# A nanobody against the tryptophan-bearing loops of flavodoxin

The binder covers a surface of flavodoxin built mostly from loops. Tryptophan and tyrosine rings lie between a polar stretch with charged side chains and a run of serines and glycines that offers mainly backbone.

Target sequence: MNKPLVAYFSASGTTAKAAAVLAQATKADIYEIVPETPYTPADLDWTDRSSRTTKEKNDPSFRPAIGSKSLDVSPYDTIYLGFPIWWYTAPSIIKTFLESHDFSGKTIVLFATSGGSGLGSTAKDLQPSCPGATIKSGKLLNGRQTVESATKWLNSFK

Starting nanobody (VHH): QVQLQESGGGLVQPGGSLRLSCAASGSSISIYAVGWYRQAPGKQRELVAAITSGGSTNYADSVKGRFTISRDNAKNTVYLQMNSLKPEDTAVYYCTAGRLDRPPGYWGQGTQVTVSS

This is the structural model for those sequences.
Amino acid sequence: MNKPLVAYFSASGTTAKAAAVLAQATKADIYEIVPETPYTPADLDWTDRSSRTTKEKNDPSFRPAIGSKSLDVSPYDTIYLGFPIWWYTAPSIIKTFLESHDFSGKTIVLFATSGGSGLGSTAKDLQPSCPGATIKSGKLLNGRQTVESATKWLNSFK
Amino acid sequence: QVQLQESGGGLVQPGGSLRLSCAASGSSISIYAVGWYRQAPGKQRELVAAITSGGSTNYADSVKGRFTISRDNAKNTVYLQMNSLKPEDTAVYYCTAGRLDRPPGYWGQGTQVTVSS
Repeated sequence: MNKPLVAYFSASGTTAKAAAVLAQATKADIYEIVPETPYTPADLDWTDRSSRTTKEKNDPSFRPAIGSKSLDVSPYDTIYLGFPIWWYTAPSIIKTFLESHDFSGKTIVLFATSGGSGLGSTAKDLQPSCPGATIKSGKLLNGRQTVESATKWLNSFK
Repeated sequence: QVQLQESGGGLVQPGGSLRLSCAASGSSISIYAVGWYRQAPGKQRELVAAITSGGSTNYADSVKGRFTISRDNAKNTVYLQMNSLKPEDTAVYYCTAGRLDRPPGYWGQGTQVTVSS
């Protein structure tokens, strides 16, 4: 049984908390996807036409740079990939992460945090960034998670 | 959790007017900024108008002077008054709500606006 990887991007810490619980429940290694240039609150003001988030949203080819340590994904068969829902899909840095590694033959299970929207068509949106991977639309992990609640989800999902 | 429902779309001739409504349920909208986005076929969703919880507004250049966003917190509803409509305004219009320190995560299902002679 290969150890899974939990990889996540977190802007406010909410996804980070969910990822930590999921890593405990699966005994996974954990990896934070950190932007080279951190987002500020002004960067994330979506009502401002000139904000960083608005410019990135309007450029579907944009790939924010990752500043995290190098990662070797070859040991992992299963990756739990976590992020806040931004607008209706994953933040574009998730595409940077997927395009930076070879995930062919691997299973990617999405989990997300948000104020209400689900994963929707996110798996379809991400598939071009990881050819040869199997992407499964996992679960919206809003609210407090425990090892028990995460384990129940993992057992019911599979 | 807030749920959003758009209404007021339809078919209208150039020069006409429509008023879109974004009704919220499940939570008060008063603490959120609310935005109207539109998506024309083959294009990305673009911000049309936004109103903060404090009432400040922002408009896309293409709609300034023609569109007005307003909020009625007592009715838990945000409106988009669209005047002097043009064929270029044809799109699905989506309402979204959220805080200013993160991209929005609450979306309606959209309402179609078609401007055609």

All structures here are generated by a model, and every effect on binding is computed from them rather than measured. Numbering runs sequentially along each chain and follows no antibody scheme. Each candidate is made from, and compared with, the parent sequence, meaning the best design up to that point.

## A33->L

Binder A33, in CDR1, rests its methyl group against target W46. Replacing it with leucine is predicted to weaken binding, and alanine stays. The candidate has no reliable modelled pose, so crowding beside the tryptophan is only a plausible explanation.

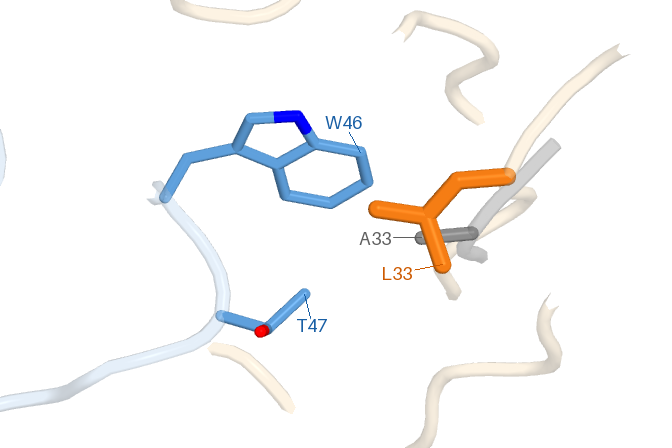
A33->L beside target W46 and T47, with the old side chain in gray, the new one in orange and target residues in blue. The close-ups each come from a single predicted structure, whose polar contacts are dashed; a bond that most other predictions lack is treated as absent in the text.

## G98->L

Leucine replaces G98, a CDR3 residue that only grazes target W46. The calculation strongly disfavors this substitution, and it is dropped. No trustworthy complex emerges; a bulky hydrocarbon side chain may fit poorly here or alter the shape of the loop.

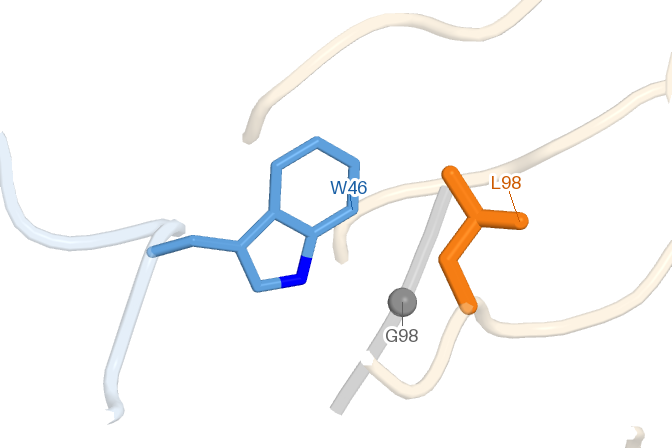
G98->L next to target W46.

## T96->K

At the base of CDR3, binder T96 also lies against target W46. Lysine here is predicted to diminish binding greatly, so threonine is retained. The candidate cannot be placed with confidence, but a long, charged side chain may be hard to accommodate where a compact one meets the ring.

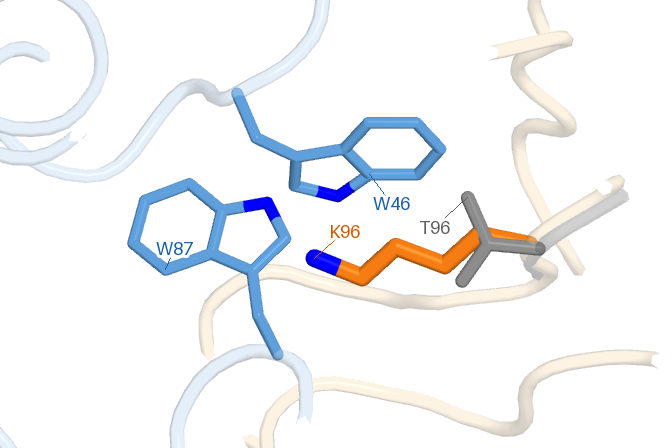
T96->K laid onto the pose of the parent sequence, with target W46 and W87.

## P103->V

Binder P103, in CDR3, nestles among target L44, W86 and W87. A change to valine is expected to hurt and is not kept. The pose is too uncertain to interpret, though valine is also hydrophobic, which suggests that proline's shape or backbone constraint matters.

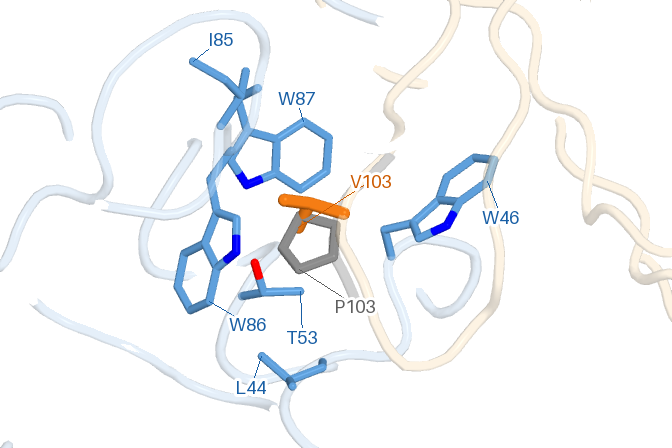
P103->V among target L44, W46, T53, I85, W86 and W87.

## G98->D

This candidate puts aspartate at binder G98, which scarcely reaches target W46. Predicted binding is about the same, and the parent sequence keeps glycine.

D98 sits against W46. Elsewhere, binder P103 and W107 gain contacts with target T53 and S117, respectively, while binder R45 leaves target Y88 and binder L100 loses its backbone hydrogen bond to target D45. These shifts may cancel. The position apparently has room for a side chain, with the smaller, polar aspartate tolerated better than leucine.

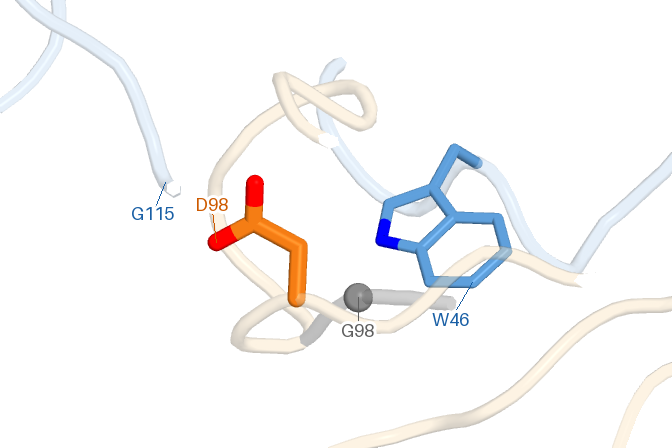
G98->D with target W46 and G115.

## R102->K

Binder R102, in CDR3, hydrogen-bonds to target W46 through its backbone. Exchanging it for lysine makes little difference to the calculation, and arginine remains. The bond survives, as is reasonable for a main-chain contact. Binder P103 gains target T53, while binder G105 loses its bond to the backbone of target S117.

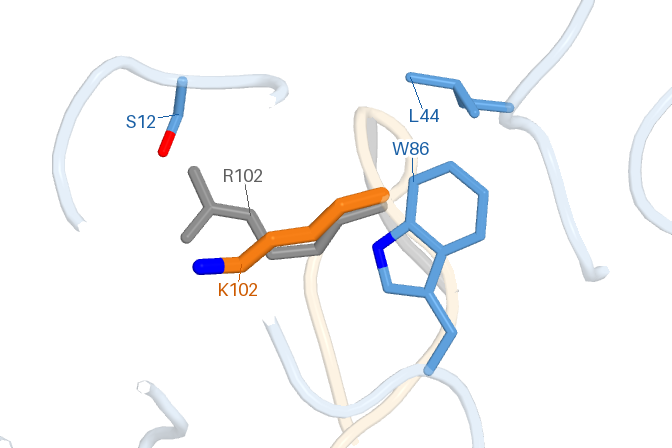
R102->K near target S12, L44 and W86.

## L100->R

Binder L100, in CDR3, lies against target D45 and T47 and shares a backbone hydrogen bond with D45. With arginine in its place, the candidate is predicted to bind more tightly and becomes the parent sequence.

R100 still lies along D45, but now forms a salt bridge with it and a hydrogen bond to T47. The likely benefit is that an acidic, polar patch receives a complementary partner in place of a hydrocarbon. This appears to outweigh the loss of the backbone bond to D45 and of the one between binder G105 and target S117.

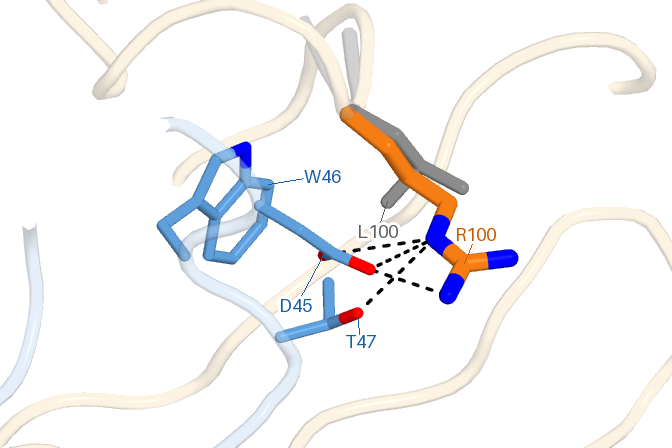
L100->R beside target D45, W46 and T47.

## Y106->F

Phenylalanine removes the hydroxyl from binder Y106, a CDR3 residue covering target G115 and G116. The substitution is computed to be roughly neutral and is not adopted. F106 covers the same glycines and reaches target S117, suggesting that the hydroxyl is dispensable. Nearby, the binder backbone gains a bond from W107 to target S117 and loses one from G105 to target G116.

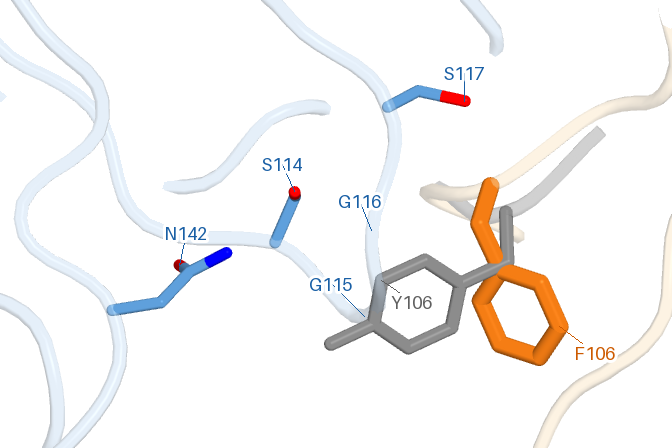
Y106->F with target S114, G115, G116, S117 and N142.

## P103->L

Leucine takes the place of binder P103 against target L44, W86 and W87. This candidate is predicted to bind far more weakly, and proline stays.

L103 touches target W46, T53, W86 and W87 but no longer L44. Its neighbor P104 loses both its packing and its backbone hydrogen bond with target W87, and binder Q44 parts from target P60. The larger, less constrained residue probably shifts the adjoining loop out of position.

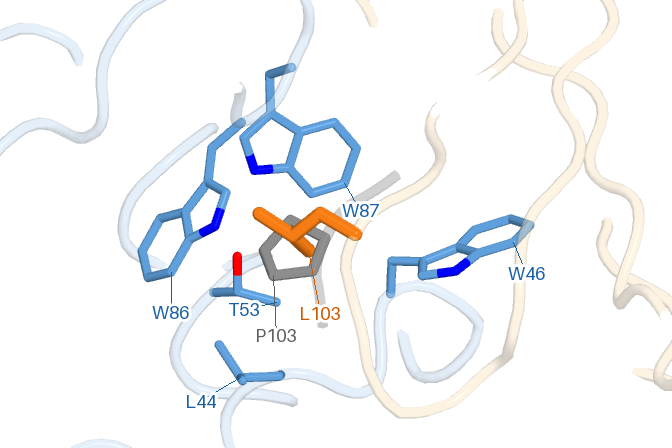
P103->L among target L44, W46, T53, W86 and W87.

## G105->K

In the parent sequence, G105 of CDR3 pairs its backbone with that of target G116. Lysine leaves predicted binding essentially unchanged, so glycine is kept. K105 lies across target S114 and G115, but binder P104 and W107 lose their hydrogen bonds to the backbone of target W87, which may offset the new packing.

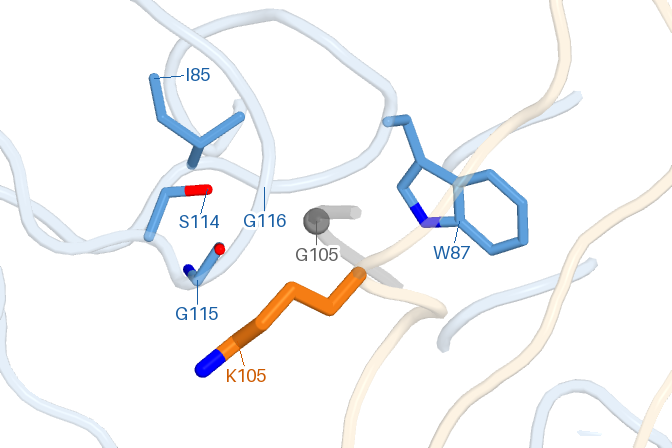
G105->K near target I85, W87, S114, G115 and G116.

## R100->Y

Binder R100 forms a salt bridge with target D45 and a hydrogen bond to target T47. Tyrosine at this position is disfavored by the calculation, and arginine carries forward. Y100 makes only glancing contact with target L44, D45 and W46, supporting the inference that arginine contributes through charge and hydrogen bonding more than size.

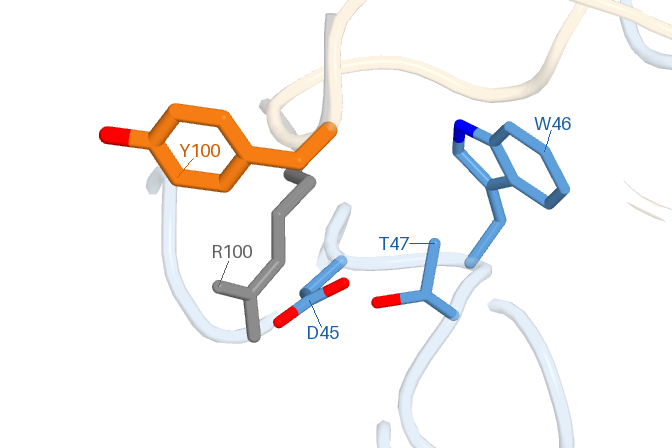
R100->Y beside target D45, W46 and T47.

## P103->I

Here isoleucine replaces binder P103 in its contact with target L44, W86 and W87. The substitution is predicted to weaken binding, leaving the parent sequence as it is.

I103 keeps those partners and adds target T53, while binder G105 gains hydrogen bonding to target S117. The contacts therefore do not explain the result. Taken with valine and leucine, it suggests that the proline ring holds CDR3 in a suitable shape.

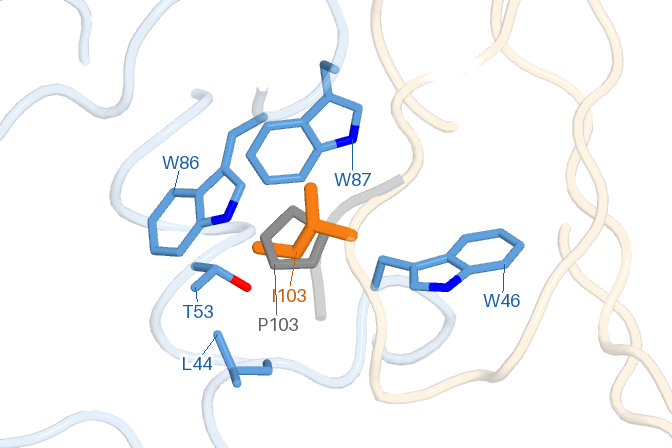
P103->I among target L44, W46, T53, W86 and W87.

## R102->V

Valine removes the charge and much of the length of binder R102, whose backbone bonds to target W46. No appreciable change in binding is predicted, and arginine is retained.

V102 keeps the bond, as lysine does, so the side chain seems to matter little at this stage. The loop trades other contacts: binder R100 gains backbone bonding to target W46 but loses packing on target D45, and binder G105 switches from target G116 to S117.

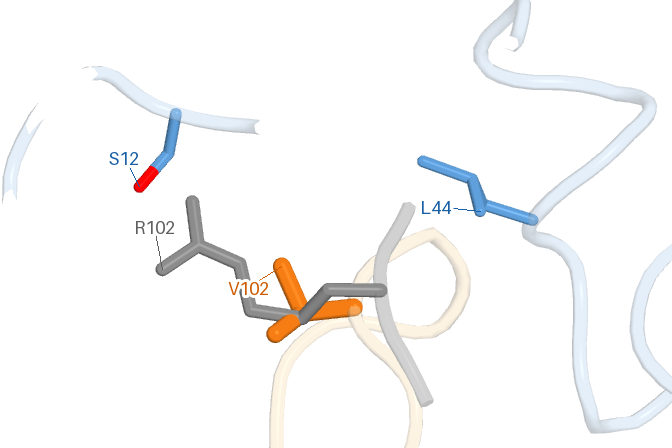
R102->V near target S12 and L44.

## N58->S

Binder N58, in CDR2, hydrogen-bonds to the backbone of target T47 and both touches and hydrogen-bonds to target R49. The calculation is largely indifferent to serine here, and asparagine stays. S58 merely brushes T47, so the lost bonds probably contribute little, perhaps because water can replace them.

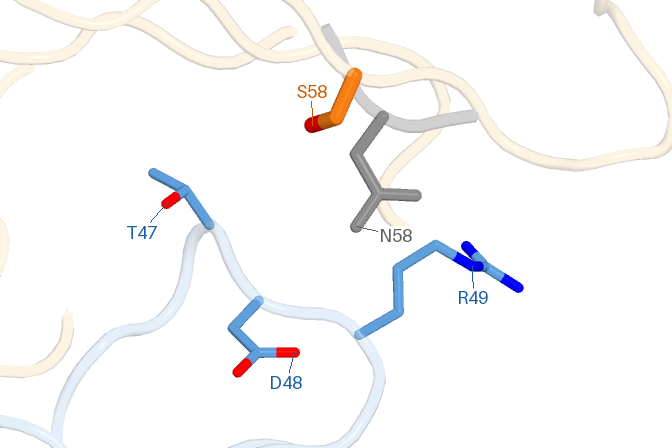
Binder N58->S with target T47, D48 and R49.

## P104->D

Binder P104, in CDR3, sits against target W46 and W87 and shares a backbone hydrogen bond with W87. Aspartate is predicted to boost binding, and it joins R100 in the parent sequence.

D104 touches target I85 and hydrogen-bonds to the backbone of target G115, G116 and S117, as well as to the S117 side chain. A run of backbone NH groups is a natural site for a carboxylate, which likely explains the gain. Binder P103 takes over the backbone pairing with target W87, and binder R100 gains one with target W46. Binder G105 and W107 lose their bonds to target G116 and W87, respectively.

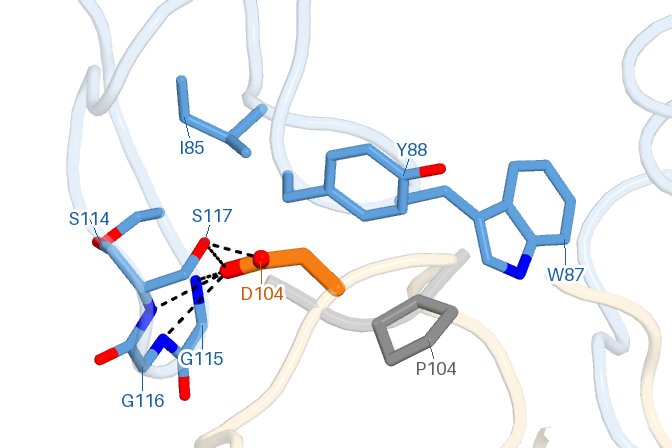
P104->D with target I85, W87, Y88 and the stretch from S114 to S117.

## A33->P

Proline replaces binder A33, the small CDR1 contact on target W46. This is expected to hurt, and alanine remains. P33 touches both W46 and target T47, but binder R102 loses its backbone bond to W46. As with leucine, extra bulk may disturb the fit around the tryptophan, and proline could also strain the local backbone.

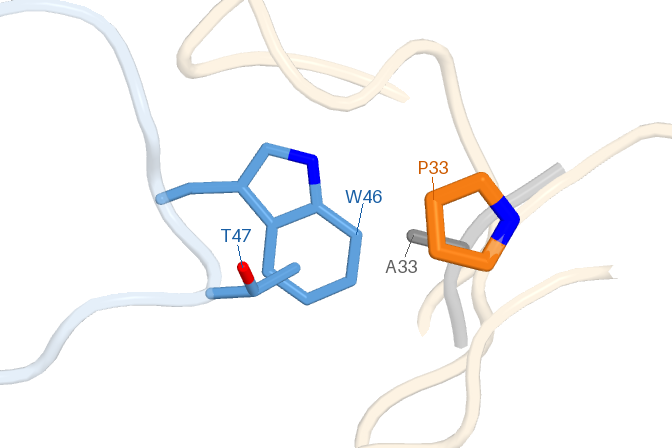
A33->P beside target W46 and T47.

## D101->Y

Binder D101, in CDR3, has only marginal contact with target P41, L44 and D45 in the parent sequence. The tyrosine candidate is favored by the calculation and is carried forward.

Y101 settles against P41 and D45. An aromatic ring suits the face of a proline, and removing a negative charge near D45 may also help; this candidate cannot separate the two effects. Binder R102 gains a hydrogen bond to the backbone of target T113, while binder Y37 loses its bond to target W87.

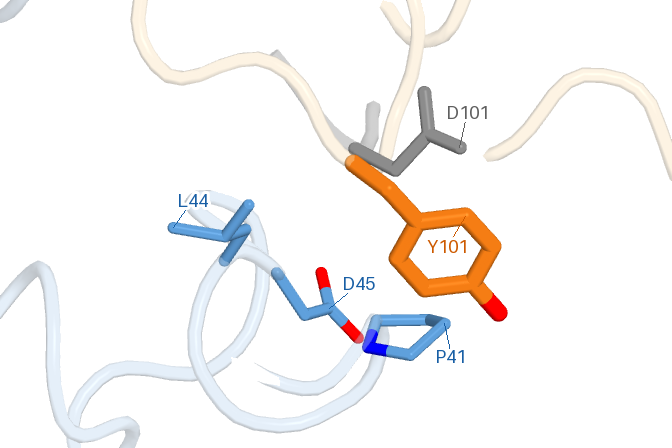
D101->Y next to target P41, L44 and D45.

## L100->R + D101->Y + P104->D

The best design overall combines these CDR3 substitutions. It has a confidently modelled interface and is predicted to bind far more tightly than the starting nanobody.

Final sequence: QVQLQESGGGLVQPGGSLRLSCAASGSSISIYAVGWYRQAPGKQRELVAAITSGGSTNYADSVKGRFTISRDNAKNTVYLQMNSLKPEDTAVYYCTAGRRYRPDGYWGQGTQVTVSS

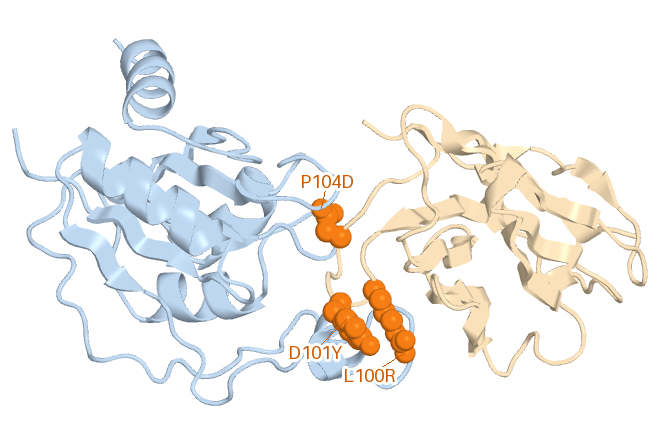
The whole final complex, with flavodoxin in pale blue, the nanobody in pale orange and side chains that differ from the start as orange spheres.

## What this surface asks of a binder

The modelled interface centers on the target's aromatic residues. Binder A33, Y37, L47 and T96 surround target W46, with the CDR3 backbone supplying hydrogen bonds. Binder P103 meets target L44, W86 and W87, and the binder's framework residues R45 and W107 cover target Y88. The predictions favor keeping compact residues at binder positions 33 and 96 and proline at 103. The framework contacts are untested.

Around that center, the predictions favor matching each target loop's chemistry: arginine at binder position 100 for target D45, tyrosine at 101 for target P41, and aspartate at 104 for the target backbone from G115 to S117. Binder positions 58, 102, 105 and 106 accept the substitutions tried without predicted benefit, although R102 makes side-chain contacts in the final design and may be less tolerant there.

The calculations argue against leucine or proline at binder position 33, lysine at 96, leucine at 98, tyrosine in place of R100, and branched aliphatic residues at 103. Touching more of the target does not by itself improve predicted binding. The favored pattern preserves the fit around the tryptophans and gives the neighboring loops chemically complementary partners.